# Minibinder variants against a Eubacteriales DUF3343 protein

The target was a DUF3343 domain-containing protein from Eubacteriales.

Target sequence: MAEETHTRRNFLRRDRENRCFMTFPNTTEAIKMEACCHAAGLPGRLVPVPGEITAGCGLAWMAERSWREEMEKLAENSRVIYEAVYEN

Starting binder sequence: MNFDFLKGLSEETLKERVKQFINVFKKKHKRIEELKKNGKDSSYLERRFRENLEIFLEHRKHFKEKGYGFFTKEDDEFLDYLERKYLEN

Computed backbone of the complex, before any changes:
């Protein structure tokens, strides 16, 4: 009981530390991705790109790394243009 | 430009995104100016900045036509300055 609960909490914390960031060429594509994710119920949020990154429009869609493939499929199916997906 | 994709986002969210992008333009403009002052090549960043600014100004026009109050007087003055600096001869 206690061991299982502790293991589940550690697993969830480690998943939250494993992020991916989808970057976009402009304002329109970034906002499109956010709207598509909301409509599809895909977890994540639009955040400023980390660090001194000058690539893209300056905002990225951030989600847990486990959602990377689903993010890419959603963007492609919704005709959202994105530049790259980064993992940290 | 077709703005139908905005219908899935609340007015509050869109207002926050406007603030976020204006801050991005402030930071990128500052970065471009720093590169020029240090004699470094800024041409790629300037091209991307112009492209992004043109698109964002289309969003500003759309939001104003819809009657949204997302832009302060200071926001508009800054964006008008950027338009003159980067998008006009």
């Amino acid at each position: 009981m206690a061991e299982e609960t502790h293991t589940r909490r550690n697993f969830l914390r480690r998943d939250r530390e494993n992020r991916c960031f989808m970057t976009f060429p402009n304002t329109t594509e970034a906002i499109k991705m956010e709207a598509c994710c909301h409509a599809a119920g895909l977890p994540g949020r639009l955040v400023p790109v980390p660090g001194e990154i000058t690539a893209g429009c300056g905002l990225a869609w951030m989600a847990e790394r486990s959602w990377r493939e689903e993010m890419e499929k959603l963007a492609e199916n919704s005709r959202v243009i994105y530049e790259a997906v980064y993992e940290n | 430009m077709n703005f139908d994709f905005l219908k899935g986002l609340s007015e509050e969210t869109l207002k926050e995104r406007v603030k976020q992008f204006i801050n991005v333009f402030k930071k990128k403009h500052k970065r471009i100016e720093e590169l020029k002052k240090n004699g470094k090549d800024s041409s790629y960043l300037e091209r991307r900045f112009r492209e992004n600014l043109e698109i964002f100004l289309e969003h500003r026009k759309h939001f104003k036509e819809k009657g949204y109050g997302f832009f302060t007087k200071e926001d508009d003055e800054f964006l008008d300055y950027l338009e003159r600096k980067y998008l006009e001869n």

All structures here were predicted, and every binding outcome came from scoring those models rather than from measurement.

## Binder helices 2 and 3

Met1Ala/His59Lys was expected to be a much weaker binder than the starting design, which served as the current lead. His59, on binder helix 3, had rested against target Thr27 and Thr28 and hydrogen-bonded to Thr28, while Met1 only grazed Thr28. The variant could not be placed reliably on the target. A flexible lysine may have been a poor substitute for the ring, though the edits were not tested separately.

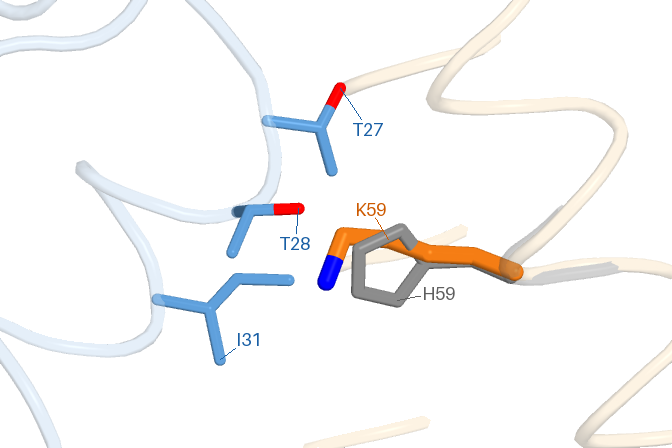
His59Lys overlaid on the earlier pose near target Thr27, Thr28 and Ile31, with the old side chain gray, the new one orange and target residues blue. In every panel, a dashed line is a polar contact in that particular model; some don't hold up in repeat predictions, and the text doesn't count them.

Phe21Leu/Arg31Leu was predicted to bind worse. Phe21, on binder helix 2, had lain against target Thr27, Ile31, Cys57 and Leu59. Leucine reached only Thr27 and Leu59, suggesting that it underfilled this largely nonpolar site. The binder's new Leu31 merely brushed target Ile53, and binder Gln20 and Phe56 lost their contacts with target Leu59 and Thr27, respectively.

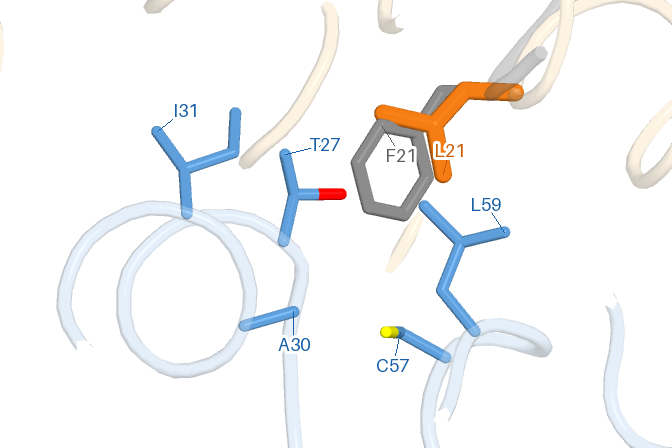
Phe21Leu among target Thr27, Ala30, Ile31, Cys57 and Leu59.

For Leu14Phe/Arg48Gln, predicted binding was far weaker, and the model gave no dependable arrangement. Arg48, on helix 3, had formed a salt bridge with target Glu83, which neutral glutamine cannot do. Leu14 had only skimmed target Ile31, but a bulkier residue there could also have disturbed helix 2.

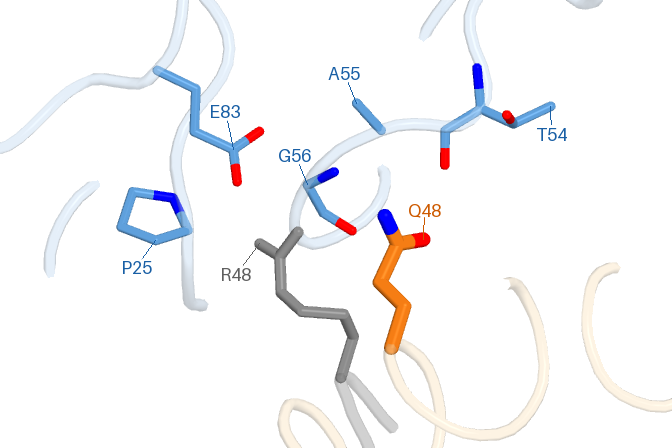
Arg48Gln with target Pro25, Thr54, Ala55, Gly56 and Glu83.

## The binder's N-terminal region and the target's Gly56 loop

Phe5Tyr/Leu9Met was far inferior by the score. On helix 1, tyrosine kept phenylalanine's contacts with target Thr28, Ile31 and Lys32. In the following loop, methionine retained leucine's contacts with target Glu34 and Ala35 but exchanged His38 for Ile31. Binder His59 also slipped off target Thr27. These modest shifts did not explain so large a drop.

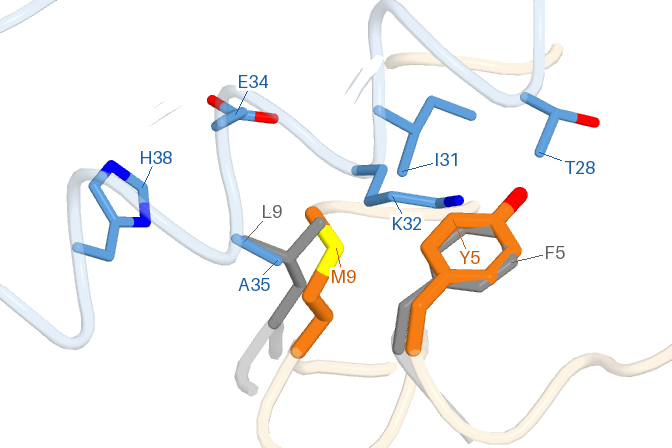
Phe5Tyr and Leu9Met beside target Thr28, Ile31, Lys32, Glu34, Ala35 and His38.

Lys28Leu/Leu45Thr was predicted to bind much worse, and its position on the target was uncertain. Lys28, on helix 2, had hydrogen-bonded to the backbone of target Thr54 and Gly56. Loops often expose carbonyl oxygens that suit a lysine's amino group, and leucine has no equivalent donor. Leu45 had made no lasting target contact, although replacing it might have loosened the binder's fold.

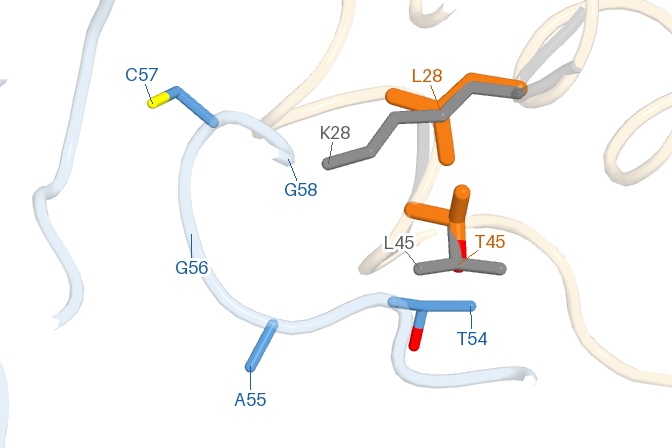
Lys28Leu/Leu45Thr overlaid on the earlier pose, with the target loop from Thr54 to Gly58.

Leu9Ile/Lys28Pro was also expected to be a far weaker binder. Leu9 had rested on target Glu34, Ala35 and His38, whereas isoleucine only grazed Ile31 and Ala35. Proline lost the lysine's hydrogen bonds to the target loop and may have kinked helix 2 as well.

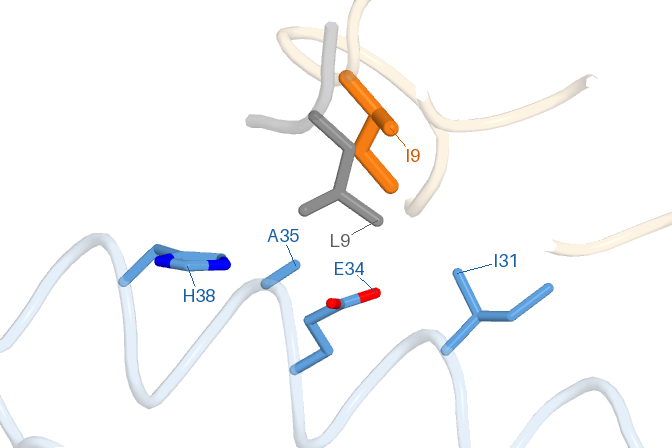
Leu9Ile near target Ile31, Glu34, Ala35 and His38.

With Lys28Ile/Asn52Val, predicted binding was much weaker, and no trustworthy complex emerged. Isoleucine removed the donor that had reached the backbone of target Thr54 and Gly56. Asn52, on helix 3, had lightly touched target Pro25, Asn26, Gly56 and Cys57. Both replacements were nonpolar and branched close to the backbone, plausibly a poor fit for helices facing polar loop atoms.

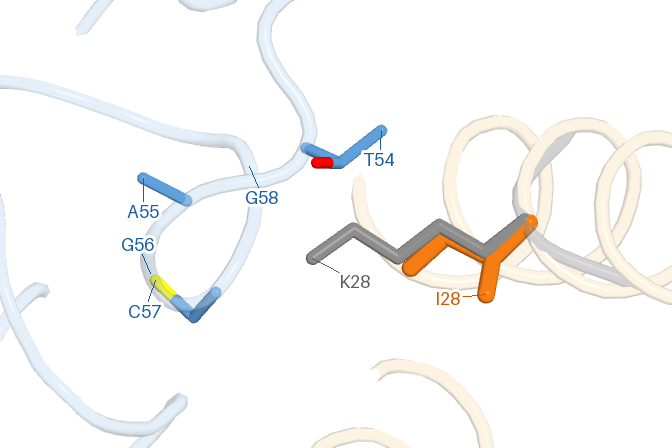
Lys28Ile overlaid on the earlier pose beside target Thr54 through Gly58.

Phe5Asn/His59Gln was greatly inferior by the score, with its binding mode unresolved. The edits removed the rings that flanked target Thr28: Phe5, which also covered target Ile31 and Lys32, and His59, which also met target Thr27. Amides can form hydrogen bonds but probably offered too little surface to replace these rings.

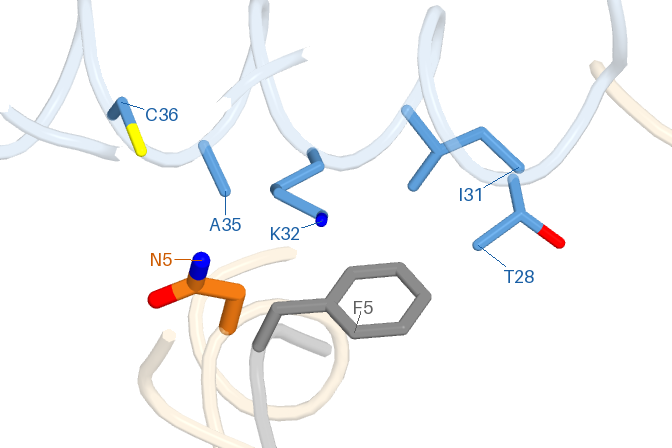
Phe5Asn with target Thr28, Ile31, Lys32, Ala35 and Cys36.

## Around target Thr27, Ile31 and Leu59

Phe21Thr/Asn52Trp was predicted to bind far worse, and the model could not settle on a placement. Threonine was probably too small to span target Thr27, Ile31, Cys57 and Leu59 as Phe21 had. Tryptophan may also have crowded the target loops that Asn52 had only skimmed.

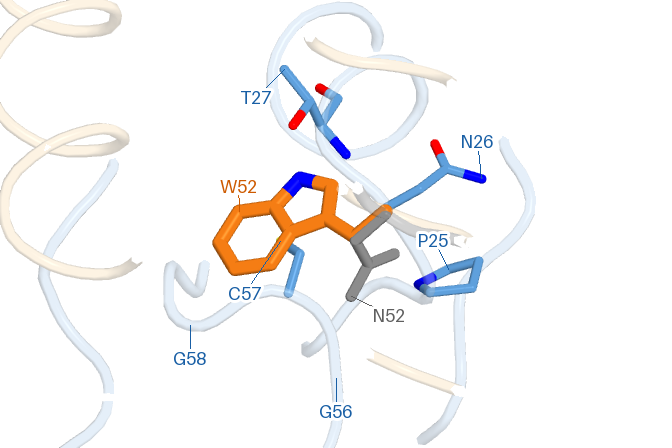
Asn52Trp overlaid on the earlier pose near target Pro25 to Thr27 and Gly56 to Gly58.

Leu9Tyr/Gln20Met was expected to be a weaker binder. Tyrosine lost leucine's contact with target His38 but lay against Ile31, Glu34 and Ala35, hydrogen-bonding to Glu34 and to the backbone of the other two. Methionine kept Gln20's contact with target Leu59 and added Leu46. Binder Arg17 and Val24 also gained contacts, with target Ile31 and Leu59 respectively. However, binder His59 no longer nestled against target Thr27 and Thr28, so the local gains may have come at that patch's expense.

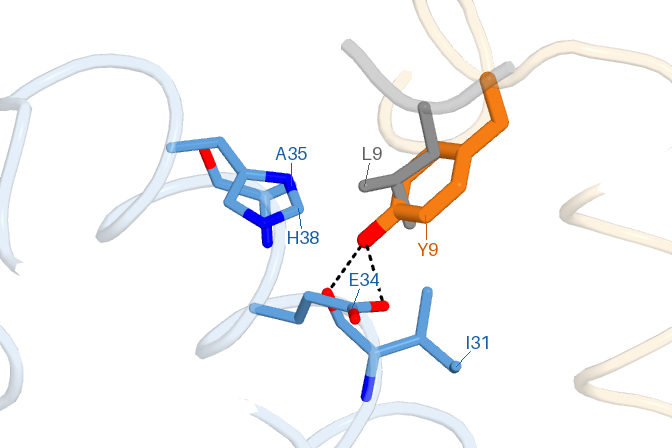
Leu9Tyr beside target Ile31, Glu34, Ala35 and His38.

Predicted binding was much weaker for Phe21His/Leu45Tyr, whose docking was unreliable. Histidine kept a ring at position 21, but a smaller, polar one that presumably suited target Ile31 and Leu59 less well. Leu45 had no regular target partner, so any effect of tyrosine there was unclear.

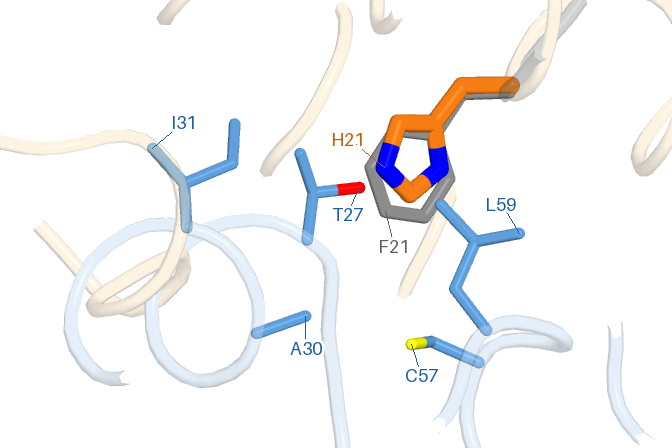
Phe21His overlaid on the earlier pose among target Thr27, Ala30, Ile31, Cys57 and Leu59.

Phe21Tyr/Phe56Thr was far inferior by the score and likewise lacked a credible placement. Tyrosine added a hydroxyl to the ring at position 21, where there may have been neither room nor a partner for it. Threonine simultaneously removed the helix 3 ring that had leaned on target Thr27.

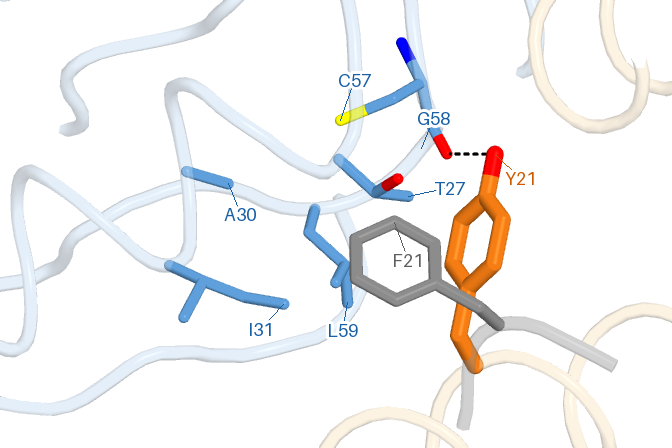
Phe21Tyr with target Thr27, Ala30, Ile31 and Cys57 to Leu59.

Lys28Leu/Phe56Glu was predicted to bind much worse, again without a well-defined complex. Leucine could not reproduce the lysine's hydrogen bonds to target Thr54 and Gly56, and glutamate put a charge where Phe56 had met target Thr27. Lys28Leu had now fared badly alongside different partner edits, which pointed toward a cost of its own without isolating it.

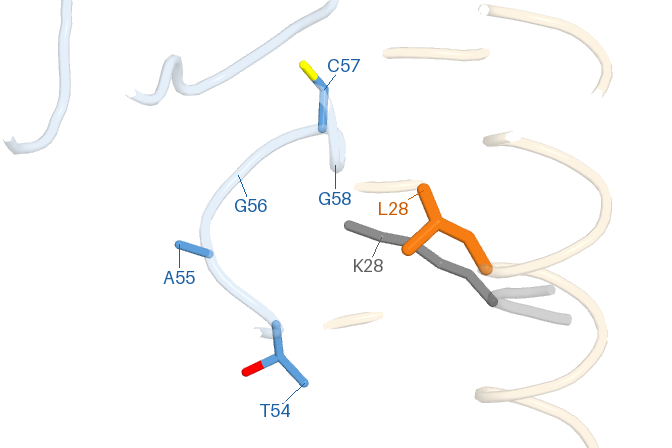
Lys28Leu next to target Thr54, Ala55, Gly56, Cys57 and Gly58.

## Polar contacts along helices 2 and 3

Glu11Gln/His59Tyr was expected to be a stronger binder and became the current lead, with both edits carried forward. Like histidine, tyrosine sat against target Thr27 and Thr28 and hydrogen-bonded to Thr28, and its larger ring may have covered them better. Binder Arg48 gained a hydrogen bond to the backbone of target Pro25, while binder Phe56 lost contact with target Thr27. Neither residue at position 11 engaged the target consistently, but an indirect contribution could not be excluded.

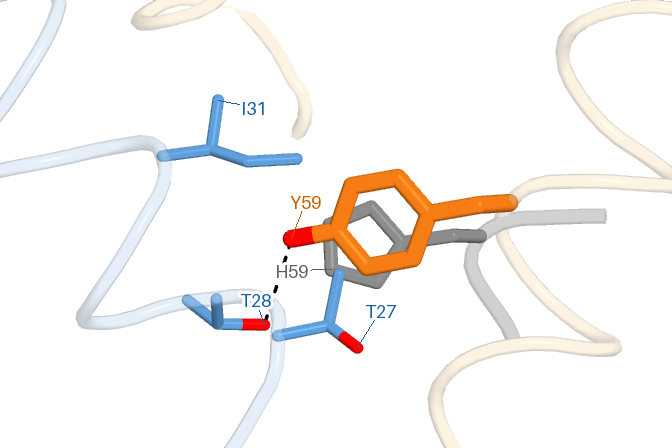
His59Tyr beside target Thr27, Thr28 and Ile31.

Against this lead, Arg17Asn/Lys28Tyr was predicted to bind worse. Arg17, on helix 2, had formed a salt bridge with target Glu34 and rested on Leu46, whereas asparagine made only a hydrogen bond to Glu34. Tyrosine preserved what Lys28 did in the current lead, touching target Ile53 and hydrogen-bonding to the Gly56 backbone. Binder Gln20 and Asn52 gained hydrogen bonds to the target backbone, and binder Val24 reached target Leu59. The lost salt bridge seemed the likeliest cost, although both edits removed a positive charge.

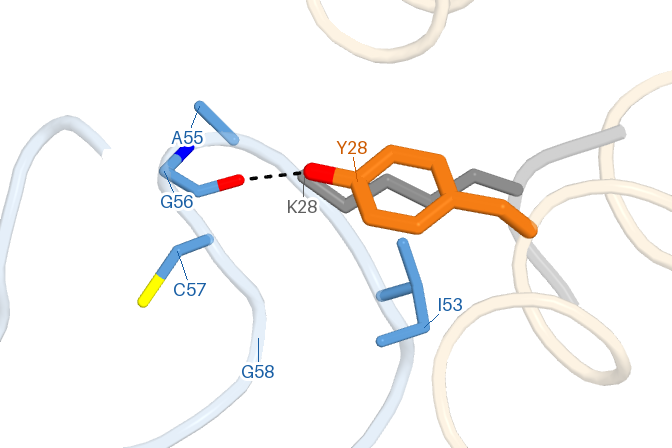
Lys28Tyr with target Ile53 and Ala55 through Gly58.

For Phe5Met/Val24Ile, predicted binding was far weaker, and the binder's position was in doubt. Methionine lacked the flat ring that had covered target Thr28, Ile31 and Lys32. Val24, on helix 2, had sat against target Gly58. Because glycine lets a partner approach the backbone closely, the larger isoleucine may have held the helix away.

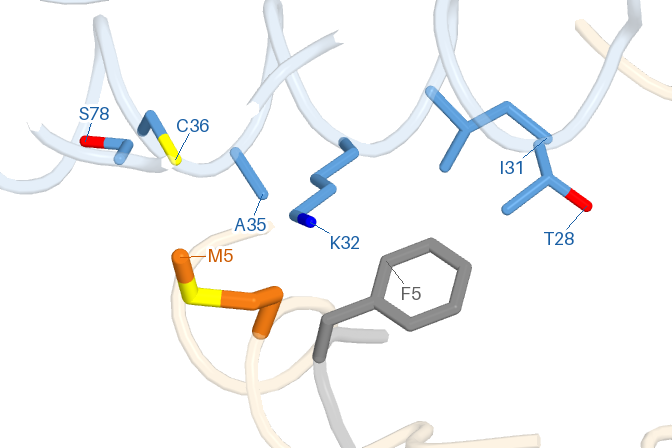
Phe5Met near target Thr28, Ile31, Lys32, Ala35, Cys36 and Ser78.

Val24Ala/Ile55Glu was superior by the score, and both edits were kept in what became the current lead. Alanine maintained the contact with target Gly58 using less bulk. On helix 3, Ile55 had simply touched target Asn26. Glutamate lay along Asn26 and Thr27 and hydrogen-bonded to the backbone of Thr27 and Thr28 and to the Thr28 side chain. Those threonines begin a target helix, where free backbone NH groups tend to welcome a carboxylate. Binder Gln20 also gained a hydrogen bond to the target Leu46 backbone, while binder Asn52 left target Asn26. Helix capping was a plausible explanation, but alanine's share was unknown.

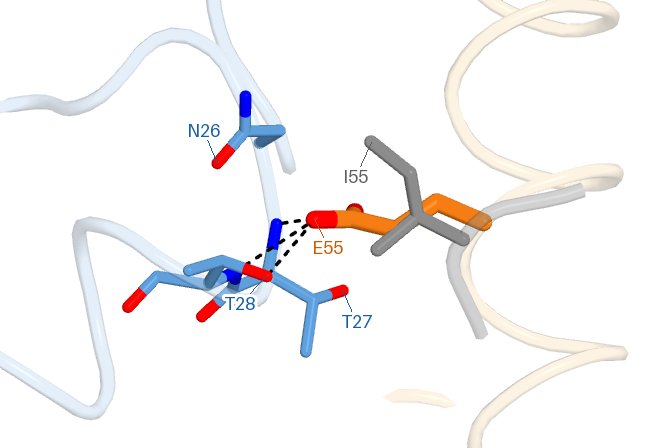
Ile55Glu with target Asn26, Thr27 and Thr28.

Arg17Glu/Gln20Glu was expected to be a weaker binder than the current lead, and it docked differently. Glu17 found no lasting partner, perhaps repelled by target Glu34, with which arginine had paired. Gln20 had hydrogen-bonded to the target Leu46 backbone and touched Leu59, whereas Glu20 formed a salt bridge with target Arg65. That new pairing apparently did not make up for the losses.

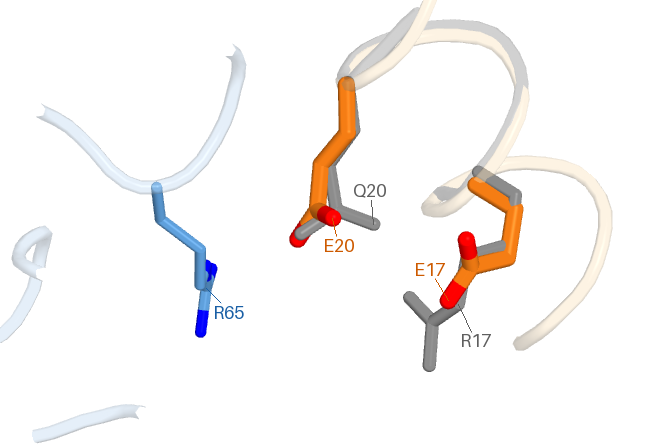
Gln20Glu and Arg17Glu with target Arg65, the earlier binder overlaid on the variant's pose.

Arg17Pro/Tyr59Val was predicted to bind far worse and gave no convincing complex. Proline removed the side chain that had engaged target Glu34 and Leu46, and could have distorted helix 2. Valine offered neither the ring nor the hydrogen bond that Tyr59 had brought to target Thr27 and Thr28.

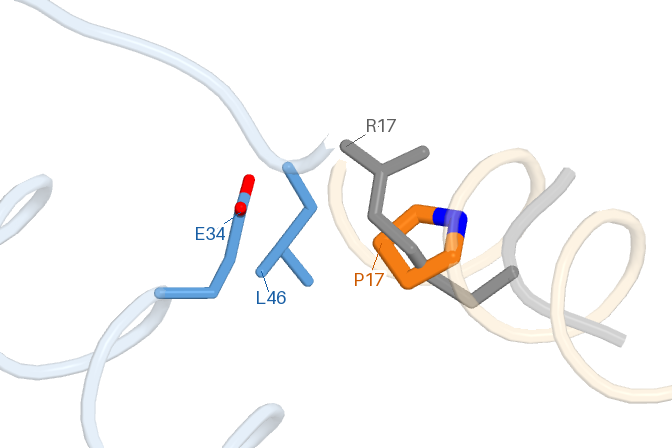
Arg17Pro near target Glu34 and Leu46.

## What the predictions favor at this interface

The best design overall carried Glu11Gln/Val24Ala/Ile55Glu/His59Tyr. It was expected to be a much stronger binder than the starting design, and its interface was modelled with confidence.

Final binder sequence: MNFDFLKGLSQETLKERVKQFINAFKKKHKRIEELKKNGKDSSYLERRFRENLEEFLEYRKHFKEKGYGFFTKEDDEFLDYLERKYLEN

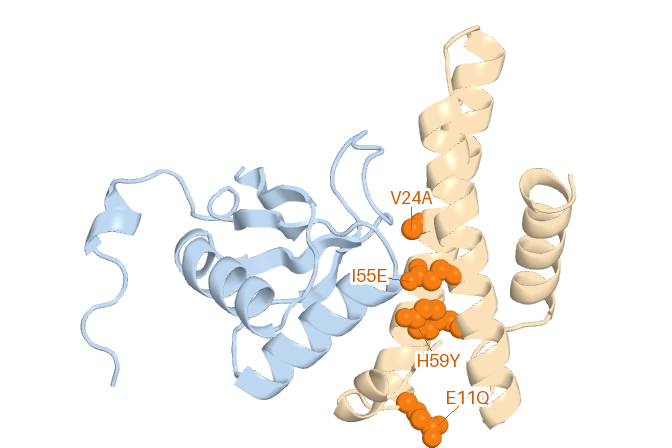
The final complex, with the target pale blue, the binder pale orange and side chains that differ from the start as orange spheres.

Since every variant combined edits, the preferences at single positions remained inferences. For nonpolar contacts, the predictions favored binder Phe21 between target Thr27, Ile31, Cys57 and Leu59, Phe5 over target Thr28, Ile31 and Lys32, and Leu9 against target Glu34, Ala35 and His38. Even conservative replacements at these positions appeared only in inferior variants. A small residue at binder position 24 suited the approach to target Gly58.

At target Thr27 and Thr28, the models favored a carboxylate at binder position 55 to cap the helix, with a hydrogen-bonding aromatic ring at position 59. Elsewhere they favored long, positive side chains: binder Arg17 for target Glu34, Arg48 for target Glu83 and the Pro25 backbone, and Lys28 for the backbone of target Thr54 and Gly56. In the final model, binder Gln20 and Lys27 added hydrogen bonds to the backbone of target Leu46 and Gly51, respectively.

The predictions argued against removing the rings at binder positions 5, 21 and 59, putting aliphatic residues at 28, neutralizing or reversing the salt-bridging arginines, and placing proline in helix 2. They also discouraged chasing extra contacts at the expense of the hold on target Thr27 and Thr28.